# Fitting a nanobody to a molybdopterin synthase sulfur carrier

How does one protein grip a surface where greasy side chains lie among charges and exposed backbone? It must cover the nonpolar groups without stranding polar ones away from water, and its loops must hold the shape that does both. Here that surface belongs to the bacterial molybdopterin synthase sulfur carrier subunit, and the binder is a nanobody.

Target sequence: MTSAADRTHERETHVTVHYWAAARAAAGVASEKFAVDGPLTLAELVRRVVDAHPGSDVERVVGVCSVLVGEQPVGSQDPGAVVVHPGDVVELLPPFAGG

Starting nanobody: EVQLVESGGGLVQAGGSLRLFCAASGFTLSNYVVAWLRQAPGKRREWVAMILDDGDTIYADSVKDRFTISRDNAKNTVSLQMNSLKPEDTAIYFCAATSPSGSPDIEDFEHWGQGTQVTVSS

Structure prediction before any mutation:
Amino acid sequence: MTSAADRTHERETHVTVHYWAAARAAAGVASEKFAVDGPLTLAELVRRVVDAHPGSDVERVVGVCSVLVGEQPVGSQDPGAVVVHPGDVVELLPPFAGG
Amino acid sequence: EVQLVESGGGLVQAGGSLRLFCAASGFTLSNYVVAWLRQAPGKRREWVAMILDDGDTIYADSVKDRFTISRDNAKNTVSLQMNSLKPEDTAIYFCAATSPSGSPDIEDFEHWGQGTQVTVSS
């Protein structure tokens, strides 16, 4: 059963994570979708990202990433207080390659 | 003196195009990470586009496929081509830059311009 309603439902039930630079290298992919039952905290999303890549450098790299949720930089906000909604895109930007 | 200066803003009708420029003086942008941000009246500042030190480009979903960020090392500038403009694109546009050894947090970027106004009329 593949309909426009099914594809719309899928977008409303997932968060997309984009991996850049060292995060892309650690994750082995540039983009990944995570199924969600509704809004979740950034802290929970990060835990799911780490759990999806066992045995990789993802935990270490993501721990030092700057994060963009939609049009907003997360900055120094508490990840446990940042809400991510179904359909959001999250960008993971590790420290840049300075040398 | 070290500066970033934005230019190219103005008034344009919906559906039109503008190109913004971010020019650096006193330092070389060629390997810097550069971001464009915008702030509409009454709203929080939001990121729009970024060009990384490796040349990768990142766009906010609201502008993806309409805006293009580019680097011109010969002129020591970064530009933002804005096509298919909509009234919701009306804002003051800022460029910000940091060296690759700087913080990846945009809020902590080393250099900020003063902004250029873009107004899109319906």
């Amino acid at each position: 059963m593949t309909s426009a309603a099914d594809r719309t439902h899928e977008r409303e039930t997932h968060v997309t994570v984009h991996y850049w630079a060292a995060a892309r290298a650690a994750a082995g992919v540039a983009s990944e979708k995570f199924a969600v039952d509704g809004p979740l905290t950034l802290a929970e999303l990060v835990r799911r990202v780490v759990d999806a890549h066992p045995g990789s450098d993802v935990e270490r790299v993501v721990g030092v990433c700057s994060v963009l949720v939609g049009e907003q930089p997360v900055g120094s906000q508490d990840p446990g207080a940042v809400v991510v909604h179904p359909g959001d895109v999250v960008e993971l930007l590790p420290p840049f390659a300075g040398g | 003196e070290v500066q970033l200066v934005e230019s190219g803003g103005g008034l344009v009708q919906a559906g039109g195009s503008l190109r913004l420029f971010c020019a650096a003086s006193g330092f070389t942008l060629s390997n810097y990470v550069v971001a464009w941000l915008r702030q509409a009246p009454g709203k929080r500042r939001e990121w729009v586009a970024m060009i990384l030190d490796d040349g990768d480009t990142i766009y906010a979903d609201s502008v993806k496929d309409r805006f293009t960020i580019s680097r011109d090392n010969a002129k020591n500038t970064v530009s933002l081509q804005m096509n298919s403009l909509k009234p919701e694109d009306t804002a003051i546009y800022f460029c910000a830059a940091t060296s690759p050894s700087g913080s990846p947090d945009i809020e902590d970027f080393e250099h900020w311009g003063q902004g250029t106004q873009v107004t899109v009329s319906s």

The site includes target strand residues Trp20, Ser66, Glu91 and Leu93, a loop around Glu71, and a tail carrying Phe96. Numbering is sequential along each chain, with no antibody scheme. Every substitution is in the binder, and each design is compared with the parent sequence, meaning the best so far. All structures and outcomes here are computed predictions, and no binding has been measured.

## Design 1

Problem: In the binder's CDR3 loop, Thr98 rests against target Phe96, while Pro104 touches target Ser66, Pro94, Pro95 and Phe96 and hydrogen-bonds to Ser66 through backbone. What happens with leucine in place of Thr98 and serine in place of Pro104?

Solution: The design underperforms badly in silico, with no reliable placement on the target. Leucine may crowd the ring, or serine may loosen the loop; the pair cannot tell us which.

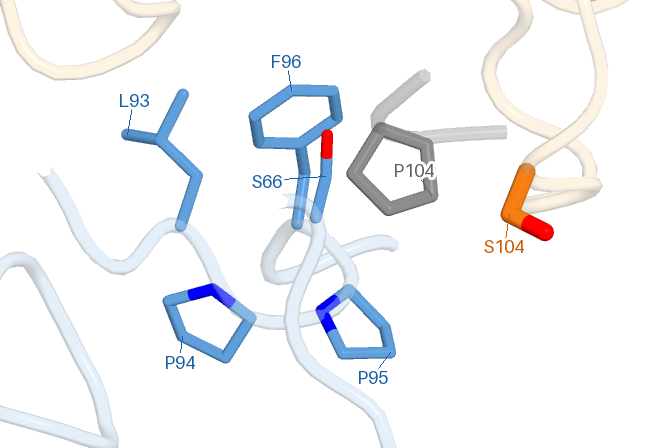
Serine in place of Pro104, overlaid on the parent pose, with the old side chain gray, the new one orange, and target Ser66 and Leu93 through Phe96 blue. These views use one predicted model apiece and draw its polar contacts as dashes; some don't hold up in repeat predictions, and the text doesn't count them.

## Design 2

Problem: Binder Asp105 hydrogen-bonds to target Ser66, and binder Phe109 lies against target Phe96. What about serine in place of Asp105 and methionine in place of Phe109?

Solution: The pair is predicted to be strongly deleterious, and no convincing complex forms. Losing a carboxylate acceptor, a contact between aromatic rings, or both could be responsible.

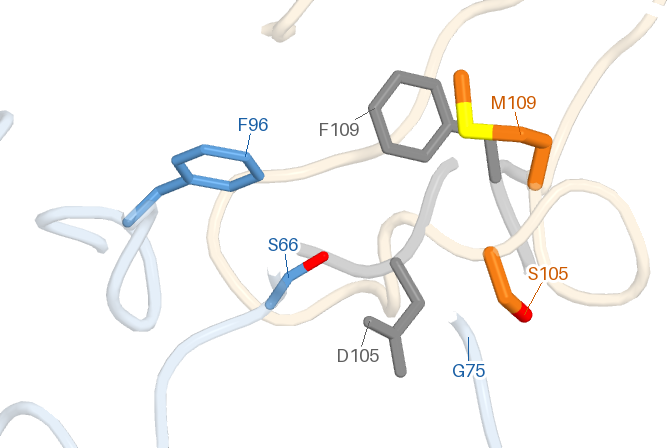
Serine in place of Asp105 and methionine in place of Phe109, overlaid beside target Ser66, Gly75 and Phe96.

## Design 3

Problem: Take aspartate in place of Ser99, which grazes target Phe96, and tyrosine in place of Asp105, the partner of target Ser66. How does this CDR3 fare?

Solution: It underperforms by a wide margin in silico, leaving its position uncertain. A charge near the nonpolar ring may be costly, or tyrosine may be too bulky.

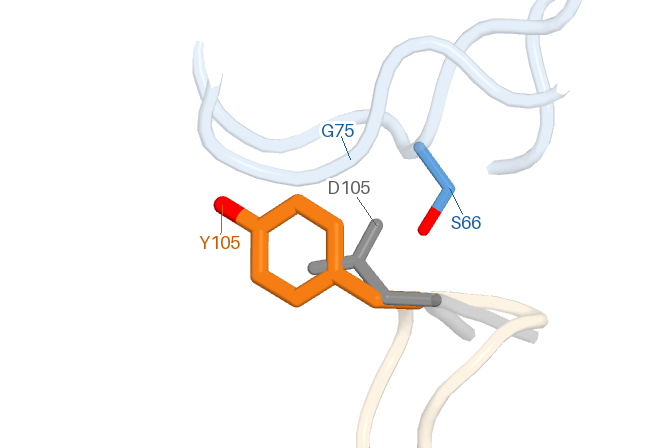
Tyrosine in place of Asp105, with target Ser66 and Gly75.

## Design 4

Problem: Binder Val33, in CDR1, and Thr98 both contact target Phe96. What follows from threonine in place of Val33 and asparagine in place of Thr98?

Solution: The predicted effect is severely deleterious, with no dependable binding geometry. Both substitutions add polarity around a phenyl ring, which probably offers little in return for stripping water from them.

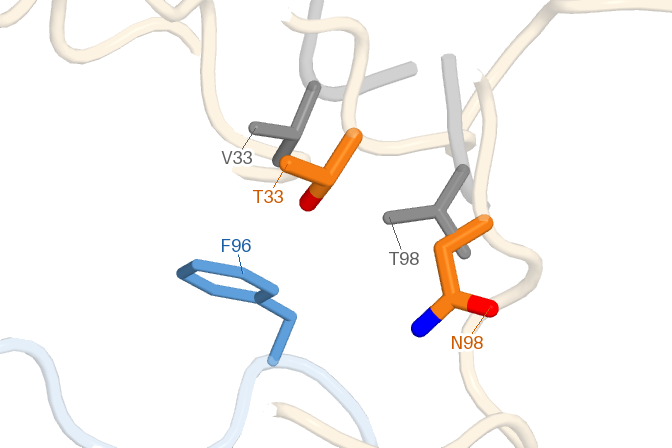
Threonine in place of Val33 and asparagine in place of Thr98, with target Phe96.

## Design 5

Problem: Binder Ile58, in CDR2, touches target Trp20, Glu91 and Leu93, whereas Ser101 in CDR3 has no steady partner. What do threonine in place of Ile58 and asparagine in place of Ser101 do?

Solution: The design greatly underperforms in silico and finds no settled orientation. Threonine offers less hydrocarbon to the target's strands, a plausible cause, although the asparagine may contribute.

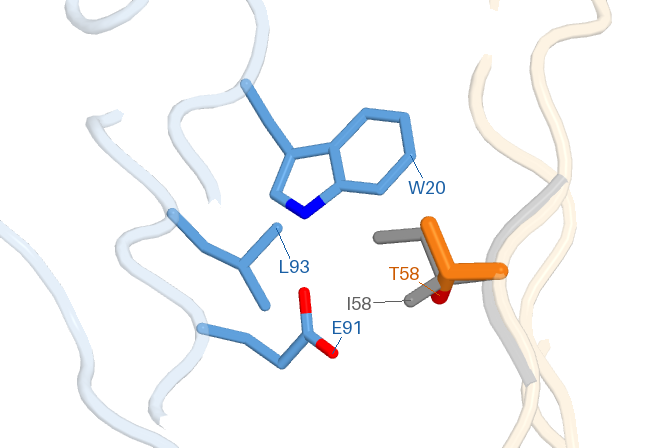
Threonine in place of Ile58, overlaid beside target Trp20, Glu91 and Leu93.

## Design 6

Problem: Binder Pro104 nestles against target Ser66 and Pro94 through Phe96. What is the effect of valine in place of Pro104, alone?

Solution: It is predicted to be highly deleterious, and the docking becomes unreliable. Valine is also small and nonpolar, so proline's ring shape and restraint on the backbone probably matter more than greasiness.

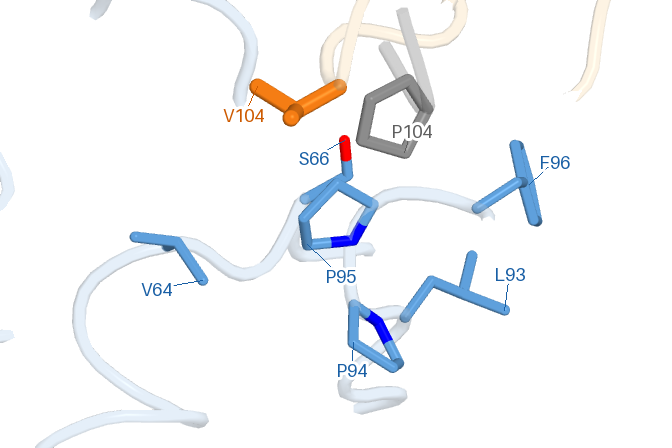
Valine in place of Pro104, with target Val64, Ser66 and Leu93 through Phe96.

## Design 7

Problem: Consider isoleucine in place of Asp105, which hydrogen-bonds to target Ser66. How does a branched hydrocarbon compare with the acid?

Solution: It underperforms in silico, plainly though not drastically. Isoleucine touches target Gly75 but gives up Ser66, and the new contact apparently does not repay the loss.

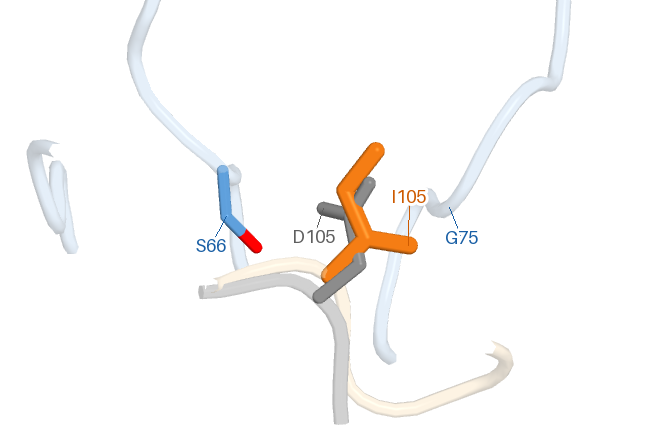
Isoleucine in place of Asp105, with target Ser66 and Gly75.

## Design 8

Problem: Binder Pro100 skims target Phe96, Ala97 and Gly98. What comes of histidine in place of Pro100, with leucine in place of Asp105 beside target Serine66?

Solution: The combination is predicted to be very deleterious, yielding no trustworthy complex. Removing proline may relax CDR3, but that cannot be separated from the change at position 105.

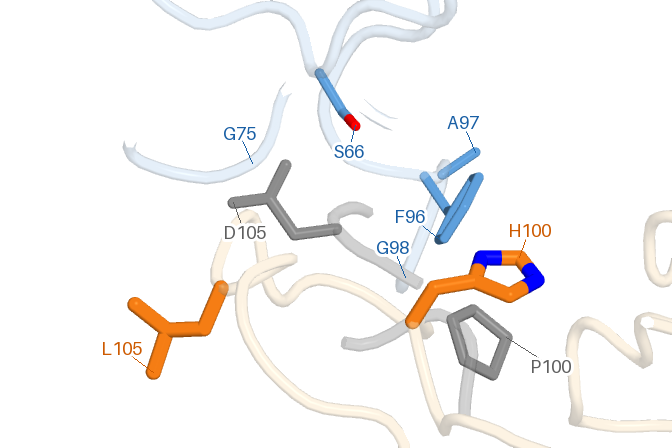
Leucine in place of Asp105 and histidine in place of Pro100, overlaid beside target Ser66, Gly75 and Phe96 through Gly98.

## Design 9

Problem: Arginine in place of Asp105 reverses the charge of the residue bonded to target Ser66. Which way does the prediction move?

Solution: Arginine underperforms sharply in silico, and the binder cannot be placed with confidence. Its long, positive side chain may fit poorly beside the small serine.

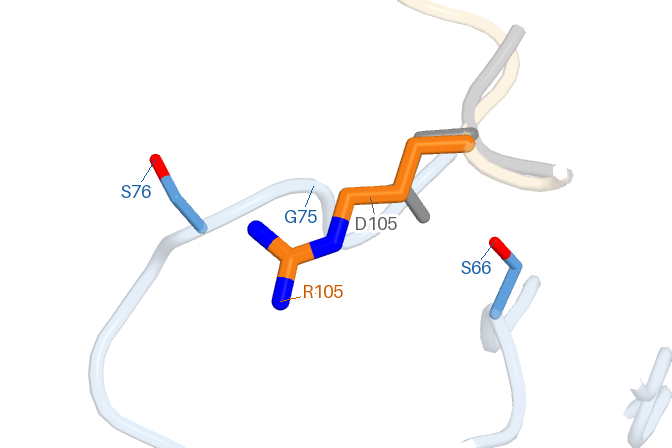
Arginine in place of Asp105, with target Ser66, Gly75 and Ser76.

## Design 10

Problem: Binder Ile58 meets target Trp20, Glu91 and Leu93, and binder Phe109 meets target Phe96. What about tryptophan in place of Ile58 and valine in place of Phe109?

Solution: The design heavily underperforms in silico and docks differently. Valine still touches target Phe96, but tryptophan lies against target Ala22, Arg60, Val61 and Val64. The indole may be too large for the original arrangement, though valine could also favor the shift.

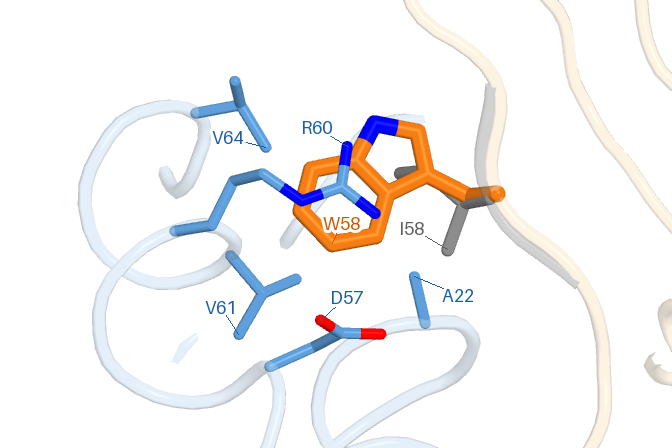
Tryptophan in place of Ile58, with the parent overlaid on this design's pose, beside target Ala22, Asp57, Arg60, Val61 and Val64.

## Design 11

Problem: Binder Pro100 only brushes the target's tail, and its neighbor Ser101 makes no lasting contact. What results from asparagine in place of Pro100 and histidine in place of Ser101?

Solution: A large deleterious effect is predicted, without a credible bound arrangement. Such faint contacts do not explain it; a change in loop shape might.

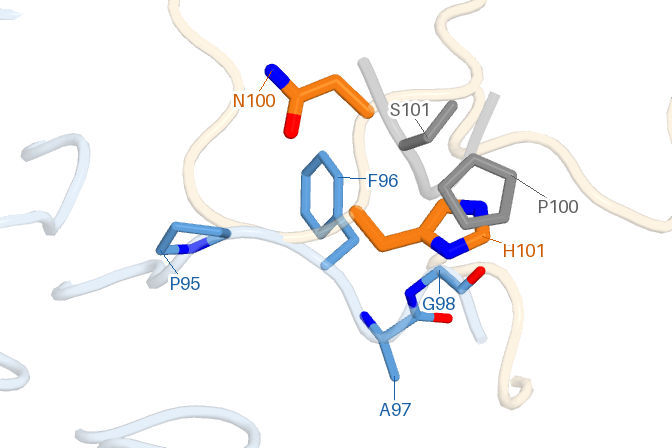
Asparagine in place of Pro100 and histidine in place of Ser101, overlaid beside target Pro95 through Gly98.

## Design 12

Problem: Suppose we have glycine in place of Thr98, which touches target Phe96, and leucine in place of Asp105, which bonds to target Ser66. What should we expect?

Solution: In silico the pair underperforms severely, leaving the complex unresolved. Glycine removes a side chain from the ring's surroundings and frees the backbone, which may hurt, though neither substitution is isolated.

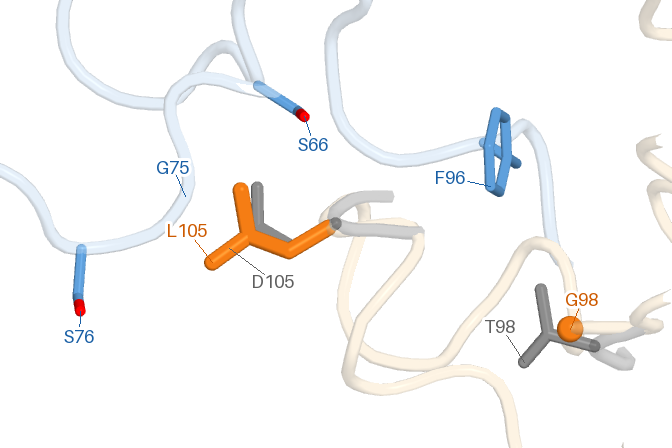
Leucine in place of Asp105 and glycine in place of Thr98, overlaid beside target Ser66, Gly75, Ser76 and Phe96.

## Design 13

Problem: The parent sequence is still the starting nanobody, with its Ile58 against target Trp20, Glu91 and Leu93. How does methionine in place of Ile58 compare?

Solution: It outperforms in silico, and this design becomes the parent sequence. Methionine keeps target Trp20 and Glu91, while binder Leu52 takes up the contact with target Leu93. Elsewhere, binder Trp47 loses its contact with target Gln72. A flexible, unbranched nonpolar chain probably lets CDR2 settle more comfortably on the strands.

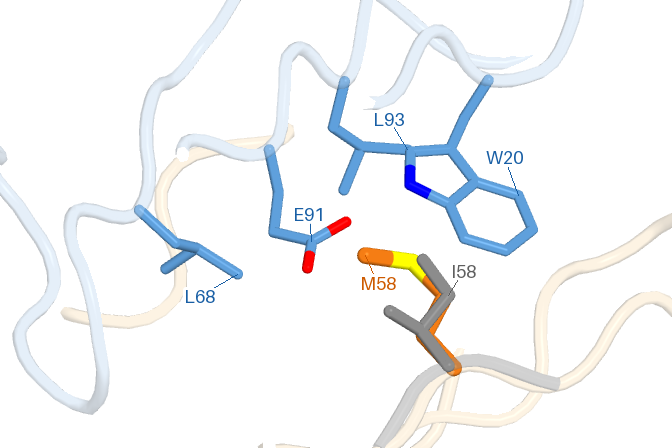
Methionine in place of Ile58, with target Trp20, Leu68, Glu91 and Leu93.

## Design 14

Problem: With binder Met58 carried forward, what does leucine in place of Thr98, the neighbor of target Phe96, do on its own?

Solution: It is predicted to be strongly deleterious, with no clear docking. Extra hydrocarbon is evidently not enough. Together with the asparagine and glycine designs, this suggests a space suited to threonine's size and shape.

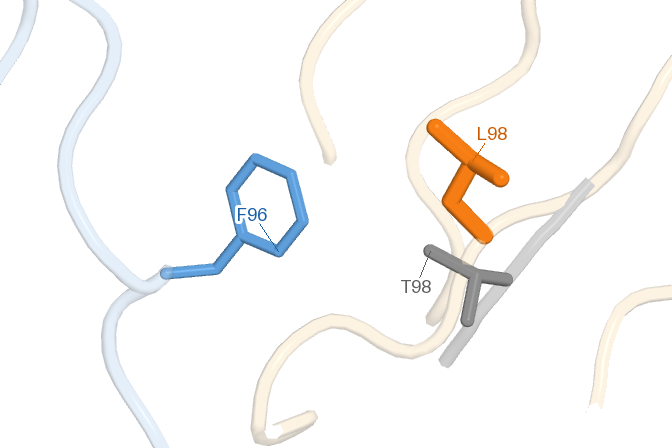
Leucine in place of Thr98, overlaid beside target Phe96.

## Design 15

Problem: Binder Asp53, in CDR2, lightly touches target Phe96 and Ala97, and Ser103 in CDR3 just reaches the same ring. What about tyrosine in place of Asp53 and valine in place of Ser103?

Solution: The design underperforms greatly in silico, and its placement is doubtful. The sparse contacts give no explanation, although these small polar residues may support their own loops.

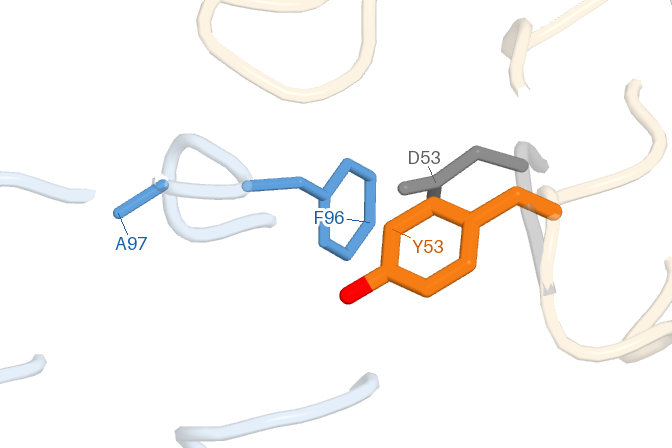
Tyrosine in place of Asp53, with target Phe96 and Ala97.

## Design 16

Problem: Phenylalanine in place of Ser103 puts an aromatic ring at a position that grazes target Phe96. What is the result?

Solution: The substitution is predicted to be highly deleterious, and no reliable interface emerges. As may also be true of valine, a larger nonpolar group could disturb the loop next to binder Pro104.

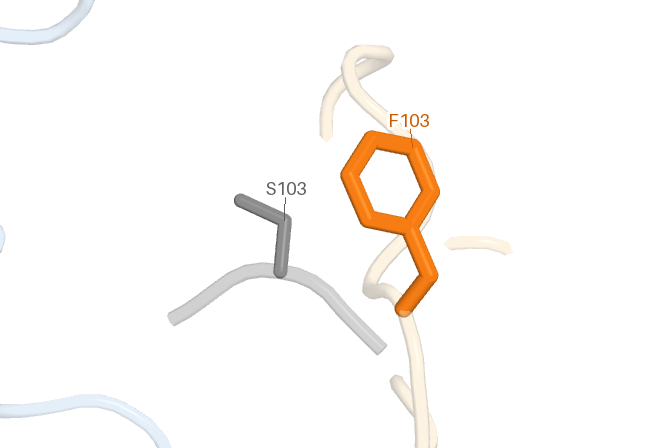
Phenylalanine in place of Ser103, overlaid on the parent pose, with no target residue near enough to draw.

## Design 17

Problem: Binder Thr57, in CDR2, has only glancing contact with target Trp20, and in this parent sequence Asp105 simply rests against target Ser66. What happens with arginine in place of Thr57 and leucine in place of Asp105?

Solution: The pair is predicted to be beneficial, and both join the parent sequence. Arginine still only skims target Trp20, while leucine touches both target Ser66 and Gly75; isoleucine in design 7 reaches only the latter. Leucine may cover this patch without burying a charge. Yet it also appears in designs 8 and 12, with other partners and without binder Met58, so context seems to matter and neither substitution earns sole credit.

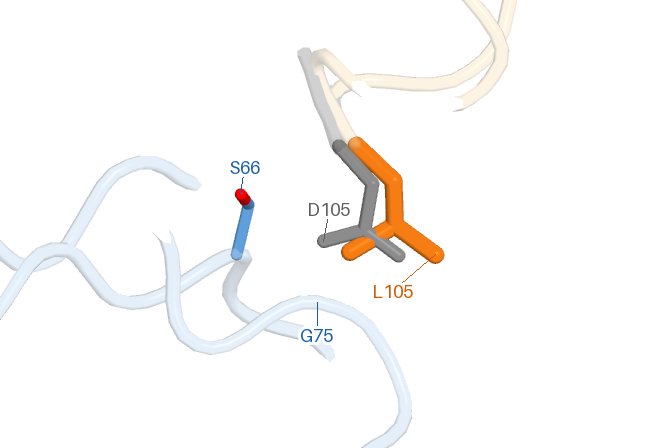
Leucine in place of Asp105, with target Ser66 and Gly75.

## Design 18

Problem: Binder Asp53 now brushes target Phe96 through Gly98, and binder Pro104 still engages target Ser66 and Pro94 through Phe96. How do arginine in place of Asp53 and valine in place of Pro104 fare?

Solution: They underperform drastically in silico, with no well-defined complex. Given design 6, losing the proline ring is probably sufficient, and arginine's role remains unknown.

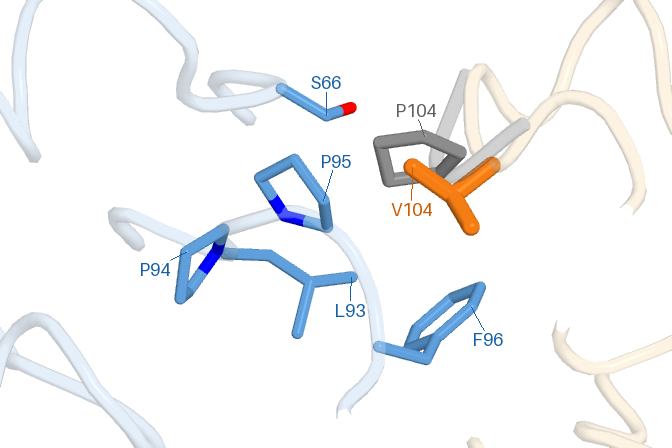
Valine in place of Pro104, overlaid beside target Ser66 and Leu93 through Phe96.

## Design 19

Problem: Binder Val33 touches target Phe96, while Asp56 in CDR2 lies against target Trp20 and forms a salt bridge with target Arg24. What follows from tryptophan in place of Val33 and isoleucine in place of Asp56?

Solution: The prediction is severely deleterious, with no secure placement. Isoleucine cannot form the salt bridge and tryptophan may crowd the phenyl ring; either could account for the result.

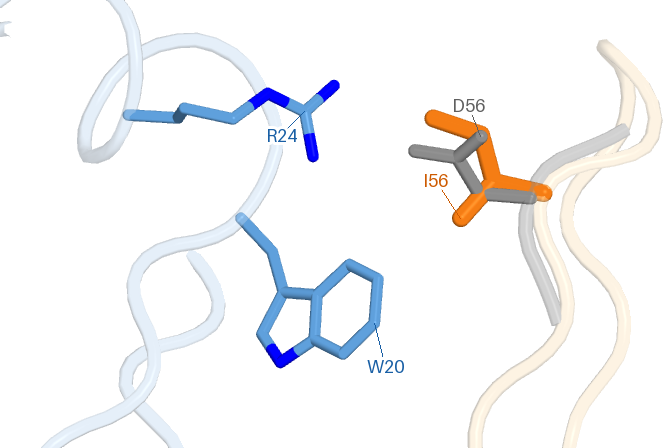
Isoleucine in place of Asp56, overlaid beside target Trp20 and Arg24.

## What the target asks of a binder

Design 17 is the best overall and far outperforms the starting nanobody in silico. It carries arginine in place of Thr57, methionine in place of Ile58 and leucine in place of Asp105, and its interface is predicted with confidence.

Final sequence: EVQLVESGGGLVQAGGSLRLFCAASGFTLSNYVVAWLRQAPGKRREWVAMILDDGDRMYADSVKDRFTISRDNAKNTVSLQMNSLKPEDTAIYFCAATSPSGSPLIEDFEHWGQGTQVTVSS

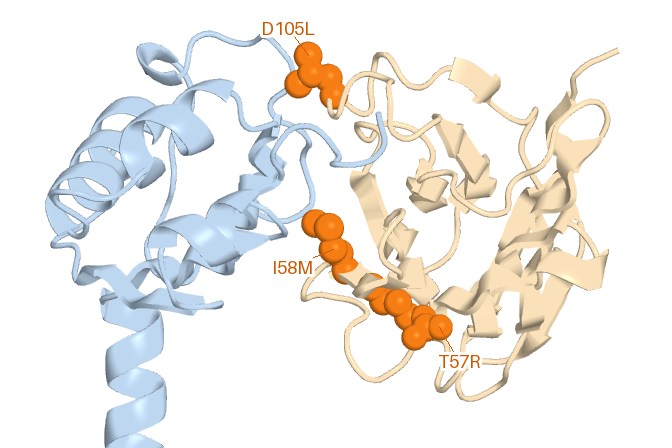
The whole final complex, with the target pale blue, the binder pale orange and side chains that differ from the start as orange spheres.

At the target's tail, the predictions favor compact binder residues around target Phe96: Val33, Thr98 and the rigid Pro104, which also provides a backbone hydrogen bond with target Ser66. Nearby, binder Pro100 meets target Gly98. Leucine at binder position 105 spans target Ser66 and Gly75, and is favored in the company of binder Arg57 and Met58.

Along the strands, the predictions favor flexible nonpolar side chains, with binder Met58 on target Trp20 and Glu91, and binder Met50 and Leu52 on target Leu93. Binder Asp56 supplies a negative charge for target Arg24. The binder's framework residues Arg44 through Trp47 and Ser62 hold the target loop around Glu71, although no design tests them.

The clearest things to avoid in the binder are leucine at 98, phenylalanine at 103, valine at 104, and arginine or isoleucine at 105. Paired substitutions also caution against replacing Pro100 or Phe109, adding polarity around target Phe96, or making position 58 small and polar or very bulky. Overall, the predictions favor preserving CDR3's shape and adding hydrocarbon only where it fits.